Mutating a helical minibinder against a nucleotidyltransferase domain

The target is a nucleotidyltransferase domain-containing protein from Thermodesulfobacteriota: MKNIEMLKKEIVKRLRPVDPKSVILFGSHAYGKPDGESDIDLYVVTKDDFIPQNYHEKRKIVRRISRSLMDLRLKVSLDLMVHTSPMNKKFYALRSSFAKEIQEKGIRLL

The starting binder is: SKKEEKKKKIRRAYKNAIKDLKRDAKEFIENPKEDFEKKMLKGGTEEAKKEYKKFVKEVKKDAKKEIKELLKDMEKELKEVQ

Predicted complex (target, then binder):
Amino acid sequence: MKNIEMLKKEIVKRLRPVDPKSVILFGSHAYGKPDGESDIDLYVVTKDDFIPQNYHEKRKIVRRISRSLMDLRLKVSLDLMVHTSPMNKKFYALRSSFAKEIQEKGIRLL
Amino acid sequence: SKKEEKKKKIRRAYKNAIKDLKRDAKEFIENPKEDFEKKMLKGGTEEAKKEYKKFVKEVKKDAKKEIKELLKDMEKELKEVQ
């Protein structure tokens, strides 16, 4: 309980200055049985209004988020998924079990 | 020692970031695979195959470059440990 609440605060502190559209905690730390080996599963949606045309463009967006979390990786192992706004729209439109899991069980931090 | 424990945490953090980068590259390679397969079914199979191989090669090249930059950043942080 208190470990997860401190983790949520640490994530918000680092990501608020980057001004994302949303930050969702999912996986074992949101609704499972986490252990010391479990990664922290984060889904970040940025306010960027385009779909990256190539890997280089996508990595620029991901790096901006990942750099803000780099010192948090000193404490916890992260599993970071990053979408732009239109990528997020496409992802949710798939209505896959994974997309539904995030939407229905994920904890929105920002 | 306190210095060595701090260095261990830095190495772990960068290993974790590199693991994320590798997963992201793998996912990016897999994402358009269906579209290339559709081109193969419509003819132009050799060209579609060549195009996909080139795409995969470029993603791997970019990933390797970024990994090198992350390792350079790690070395800088390790040198700054008091």

The binder's first helix lies across a target surface running from Tyr55, past the basic Lys58 and Arg59, to Met70, Arg73, Leu74 and a strand bearing Asp79 and Leu80. Its second helix meets the target's Tyr55, Arg59 and Arg63. All structures and binding effects here are computed, and none is measured. Each design mutates the parent, meaning the best binder so far.

The first design combines Ala17Ser and Leu21Lys. Ala17 rests against the target's Met70 and Arg73, and Leu21 against its Arg59. Computed binding falls steeply, and no reliable complex emerges. A lysine beside Arg59 may be repelled, and serine may suit the methionine poorly, but the two effects cannot be separated.

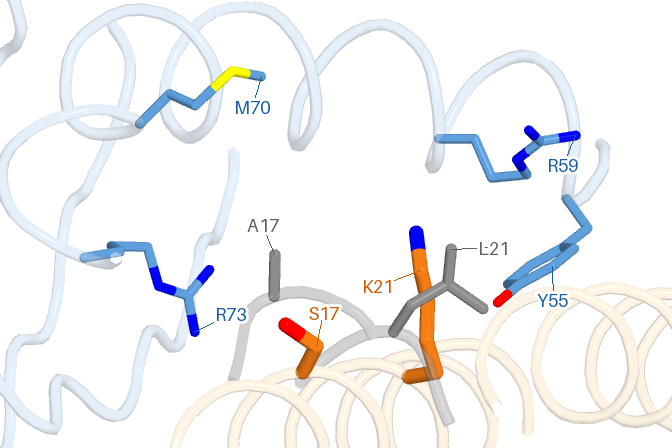
Leu21Lys and Ala17Ser near Tyr55, Arg59, Met70 and Arg73, with old side chains gray, new ones orange and target residues blue. Here and below, any dashes link polar atoms that lie close in one sampled model; the text goes by what most predictions agree on, which may be fewer bonds.

Tyr14Ser and Arg23Trp replace a ring lying on the target's Met70 and a salt bridge to its Asp79. The pair is far inferior by the score. The binder's placement becomes uncertain, and either the lost packing or the lost charge pair could be responsible.

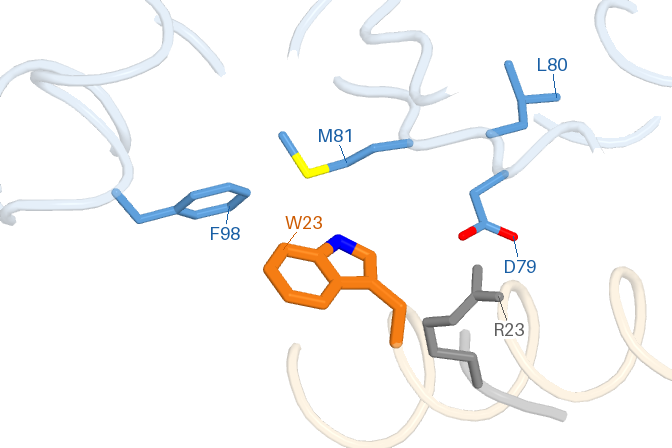
Arg23Trp with target Asp79, Leu80, Met81 and Phe98.

Lys9Arg changes a residue that only grazes target Leu74, while Tyr14Arg replaces the ring on target Met70. Together they are computed to be strongly unfavorable. Arg9 donates a hydrogen bond to the Leu74 backbone, but Arg14 finds no lasting partner. Losing the ring plausibly costs more than the new bond returns.

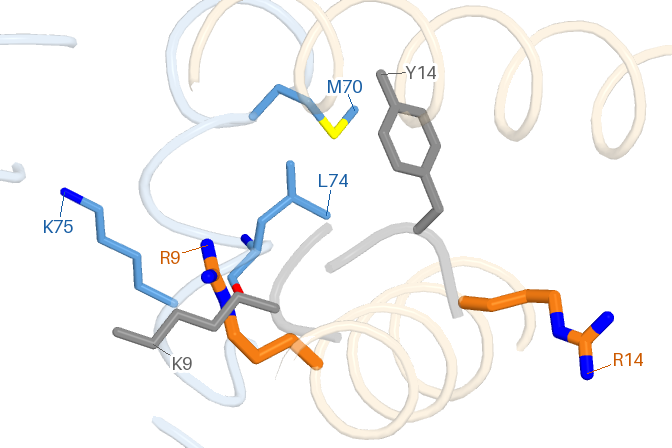
Lys9Arg and Tyr14Arg with target Met70, Leu74 and Lys75.

Asn16Asp puts a charge on a residue that hydrogen-bonds to the target's Arg73, Ser77 and Leu78 backbone. The score is about level, and the parent stays. Asp16 only brushes those residues, which suggests that the asparagine's bonds contribute little.

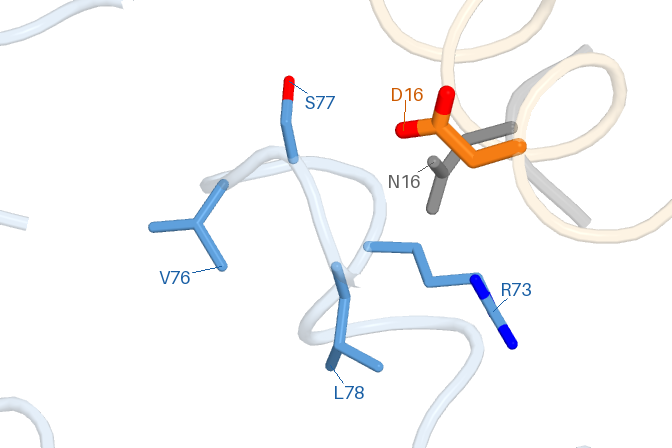
Asn16Asp with target Arg73, Val76, Ser77 and Leu78.

Tyr14Ile, made alone, swaps the ring on target Met70 for a branched hydrocarbon. Computed binding goes down sharply, with no dependable binding position. Hydrophobicity alone evidently does not suffice. Methionine packs well on aromatic faces, and a need for that ring would also fit the serine and arginine results.

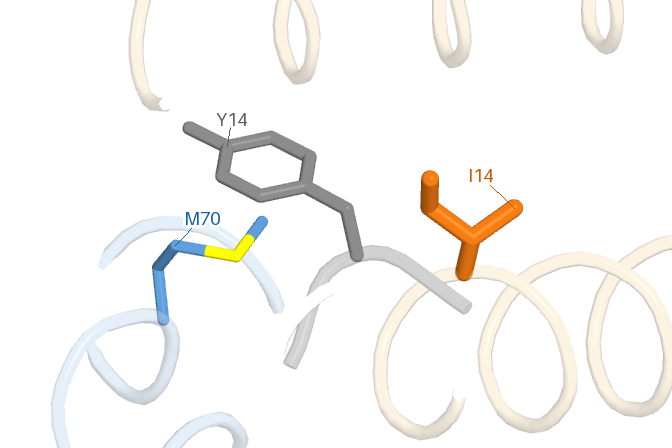
Tyr14Ile with target Met70.

Glu66Lys reverses the charge of a second-helix residue that forms salt bridges with target Arg59 and Arg63. This design is inferior by the score. Lys66 hydrogen-bonds to target His56 and lies against Arg59, but the bridges are gone, and a positive charge is probably unwelcome among these arginines.

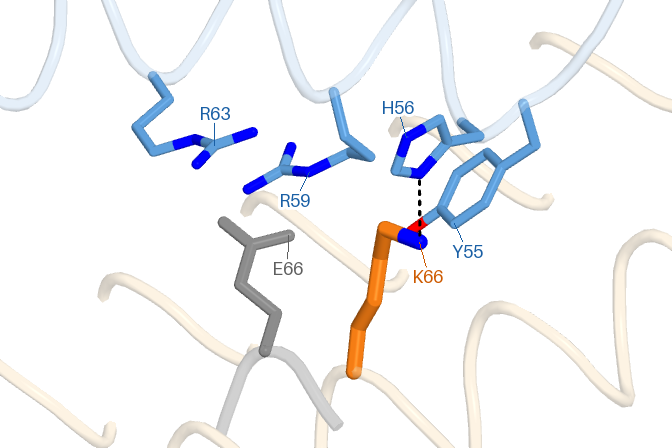
Glu66Lys with target Tyr55, His56, Arg59 and Arg63.

Ile10Ala shortens a side chain that packs against target Leu74. The change is computed to be unfavorable. Alanine hardly reaches the leucine, so the likely cost is lost hydrophobic contact.

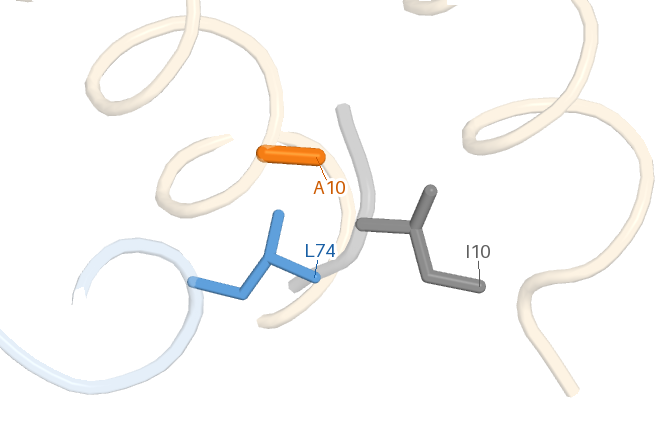
Ile10Ala with target Leu74.

Asp24Trp places a large ring where a carboxylate pairs with target Lys58 and Arg59. The result is far inferior by the score, and the binder has no well-defined placement. Tryptophan cannot balance those charges and may also be too bulky.

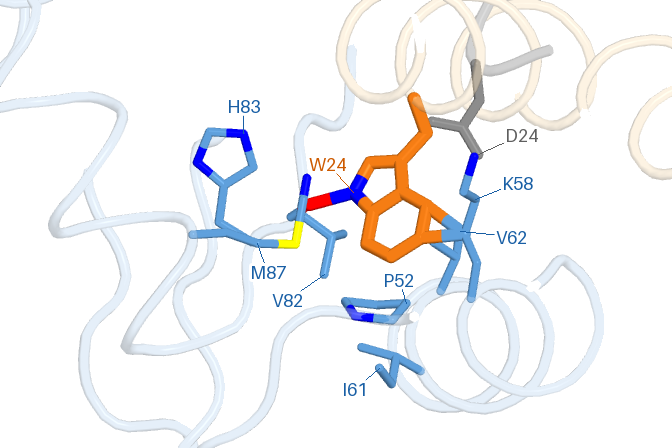
Asp24Trp with target residues including Pro52, Lys58, Val62 and His83.

Leu21Glu puts an acid in place of the leucine lying on target Arg59. Computed binding holds steady, so the mutation is not kept. Glu21 forms a salt bridge with Arg59 and hydrogen bonds with target Tyr55. These gains may merely repay the cost of stripping water from a carboxylate.

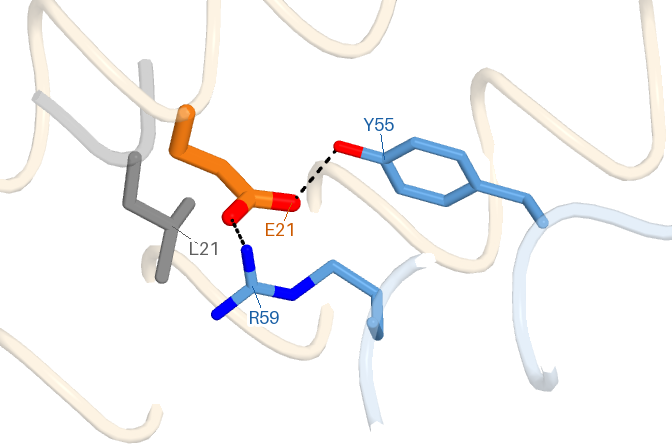
Leu21Glu with target Tyr55 and Arg59.

Ala25Lys lengthens a small residue that touches target Tyr55. The score hardly moves. Lys25 still packs on the ring, perhaps with its charged tip in solvent, and the parent is retained.

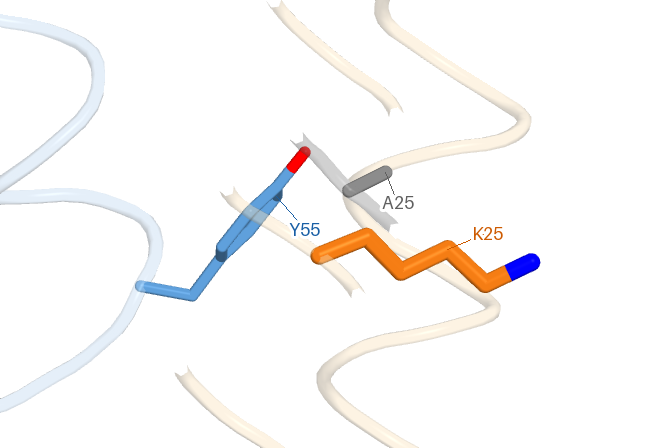
Ala25Lys with target Tyr55.

Ala25Ser adds a hydroxyl at the same contact with target Tyr55. It is computed to be favorable, and this design becomes the parent. Ser25 packs on the tyrosine and hydrogen-bonds to it through its own backbone. The binder's Asp24 also engages Tyr55, while giving up its bridge to target Arg59. A snugger fit around the ring may explain the gain, though the backbone bond alone does not, since it also appears with Leu21Glu.

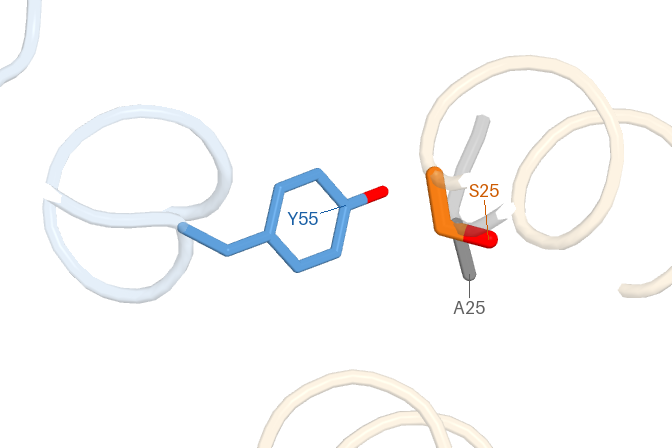
Ala25Ser with target Tyr55.

Lys9Asn and Ala17Met come together. Lys9 skims target Leu74, and in this parent Ala17 packs only on target Arg73. Computed binding goes up, and both mutations are carried forward. Asn9 remains peripheral, while Met17 reaches Met70 as well as Arg73, and the binder's Asp24 regains its bridge to target Arg59. Fuller hydrophobic packing is a plausible reason, but neither mutation is tested alone.

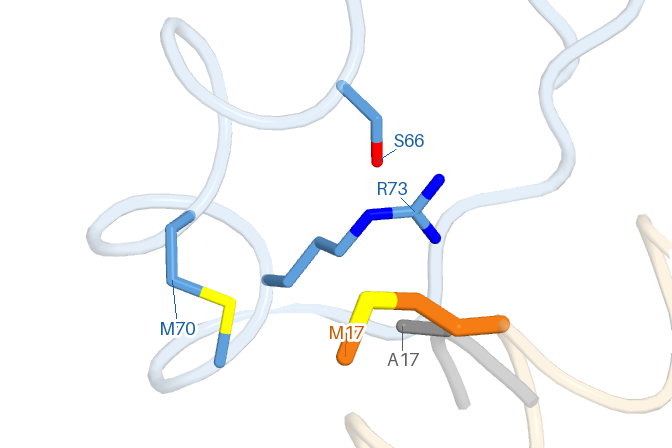
Ala17Met with target Ser66, Met70 and Arg73.

Asp62Val alters a residue that touches target Tyr55 and hydrogen-bonds to the backbone of target His56. The design is comparable to the parent by the score and is set aside. Valine keeps the packing without the bond, which therefore seems dispensable.

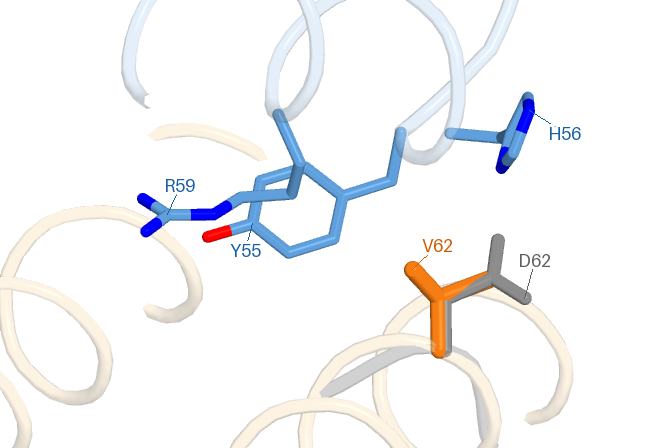
Asp62Val with target Tyr55, His56 and Arg59.

Arg12Met is paired with Asn16Asp. Arg12 hydrogen-bonds to the target backbone at Arg73 and Leu74 and lies on Val76 and Ser77, while Asn16 bonds to Ser77. Computed binding goes down. Met12 preserves the packing but loses the backbone bonds, whereas Asp16 bonds to Ser77 and the Leu78 backbone. Since Asn16Asp was neutral in an earlier parent, the loss of arginine is the likelier cause.

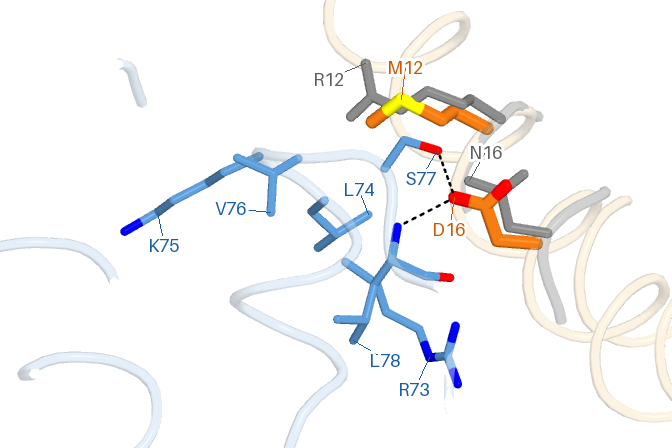
Arg12Met and Asn16Asp with the target segment from Arg73 to Leu78.

Asn16Leu and Val59Tyr change the binder's hydrogen-bond partner for target Ser77 and one of its contacts with target Tyr55. The combination is computed to be highly unfavorable. Both new side chains pack on the same partners, but the binder's Ala13 and Met17 lose touch with target Arg73. Added bulk may shift the helices, though which mutation would do so is unresolved.

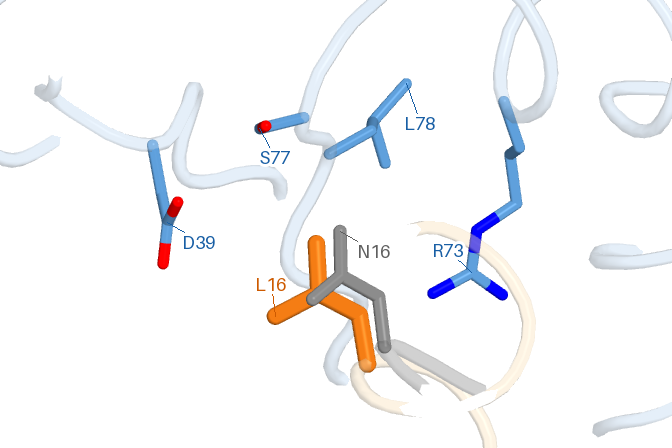
Asn16Leu with target Asp39, Arg73, Ser77 and Leu78.

Asn9Gln extends a residue at the fringe of target Leu74, and Asp24Ile replaces the acid that bonds to target Tyr55, Lys58 and Arg59. By the score, this design is much inferior. Gln9 packs on Leu74, and Ile24 on the acid's former partners plus Val62, but the polar bonds at 24 vanish and the binder's Tyr14 leaves target Met70. As with tryptophan, the missing carboxylate is the natural suspect, although here it is not isolated.

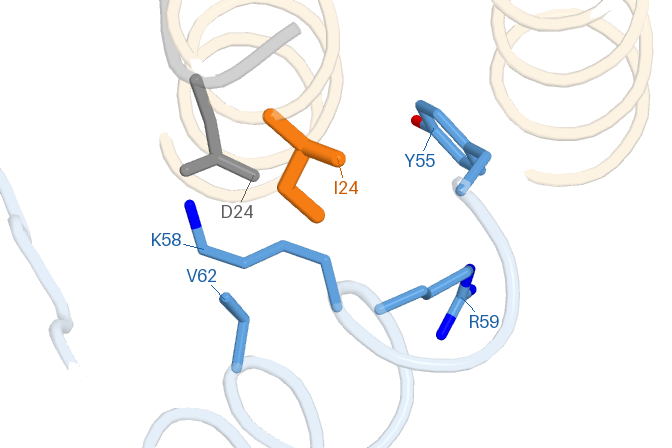
Asp24Ile with target Tyr55, Lys58, Arg59 and Val62.

Glu66Ser removes the salt bridges to target Arg59 and Arg63, and Glu77Ile changes a residue just within reach of target Met70. Computed binding is essentially unchanged, and neither is kept. Ser66 touches Arg59, while Ile77 makes no persistent contact. This suggests that the earlier lysine suffered more from its positive charge than from the missing bridges.

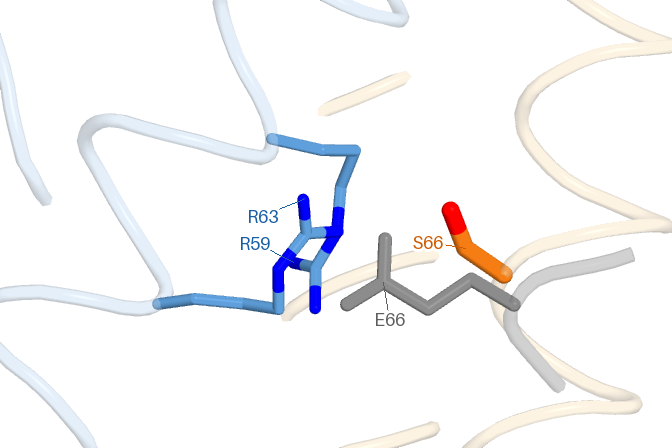
Glu66Ser with target Arg59 and Arg63.

Arg12Ile, on its own, replaces the arginine that bonds to the target's Arg73 and Leu74 backbone and packs on Val76 and Ser77. It is computed to be unfavorable. Ile12 retains only the contact with Ser77. Like methionine, it cannot donate side-chain hydrogen bonds to the carbonyls at the end of the target helix, which probably explains both results.

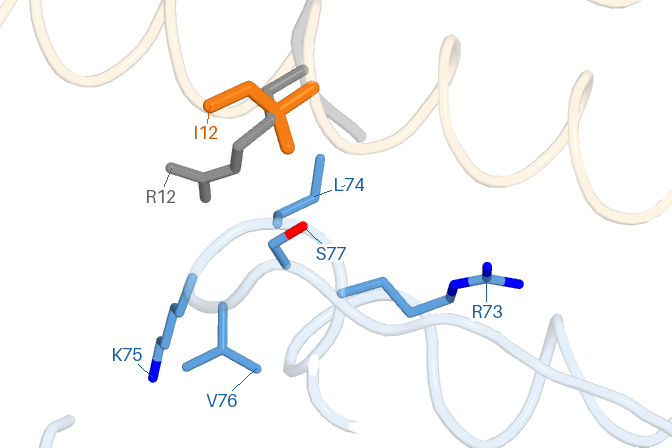
Arg12Ile with the target segment from Arg73 to Ser77.

Asn16Asp and Asp20Asn exchange an amide and an acid. Asn16 bonds to target Ser77, while Asp20 pairs with target Arg73, bonds to the Leu80 backbone and sits near the like-charged Asp79. The score shows no clear difference, so the parent stands. Asp16 rests on Ser77, and Asn20 keeps the backbone bond while hydrogen-bonding to Arg73 and Asp79. Relief of repulsion may offset the lost salt bridge.

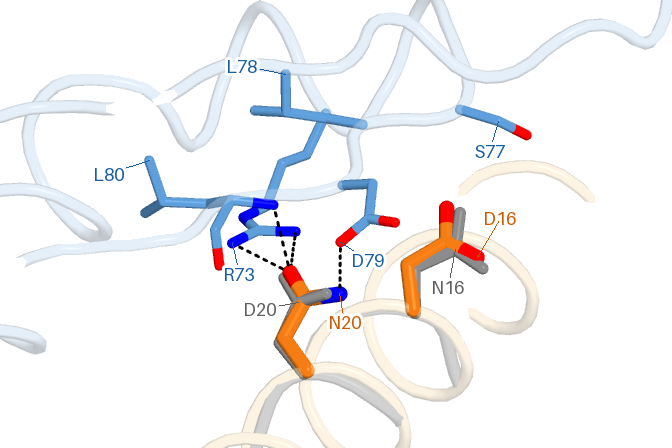
Asp20Asn and Asn16Asp with target Arg73, Ser77, Leu78, Asp79 and Leu80.

The best design overall carries Lys9Asn, Ala17Met and Ala25Ser. It is far superior to the start by the score, and its interface is predicted with confidence: SKKEEKKKNIRRAYKNMIKDLKRDSKEFIENPKEDFEKKMLKGGTEEAKKEYKKFVKEVKKDAKKEIKELLKDMEKELKEVQ

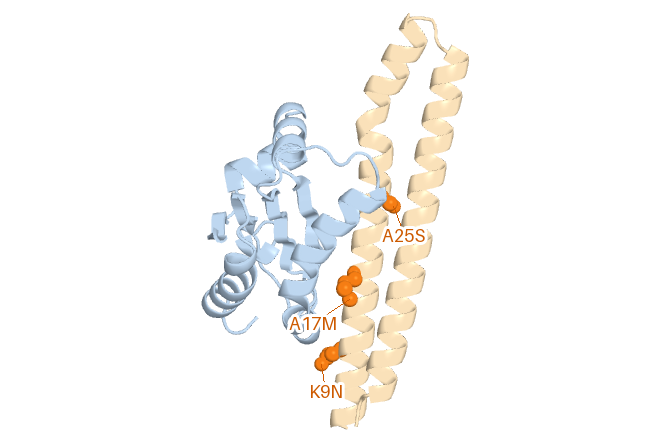
The whole final complex, with the target pale blue, the binder pale orange and side chains that differ from the start as orange spheres.

The predictions favor a binder whose first helix carries most of the interface. Near the target's Met70 and Leu74, they favor tyrosine at binder position 14, a hydrophobe larger than alanine at 10 and, on evidence from a paired change, methionine at 17. Arginine at 12 suits the target's backbone carbonyls. At the other end, they favor aspartate at 24 for the target's Lys58 and Arg59, and serine at 25 against its Tyr55. The binder's Arg23 and Phe28 also keep their contacts, with target Asp79 and Tyr55 respectively, but their individual worth is untested.

There is more modelled latitude at binder positions 16 and 20, between acid and amide, as well as for glutamate at 21, valine at 62 and serine at 66. The predictions argue against removing the ring at 14, putting hydrophobes at 12 or 24, and placing lysine beside the target's Arg59, at 66 and possibly at 21.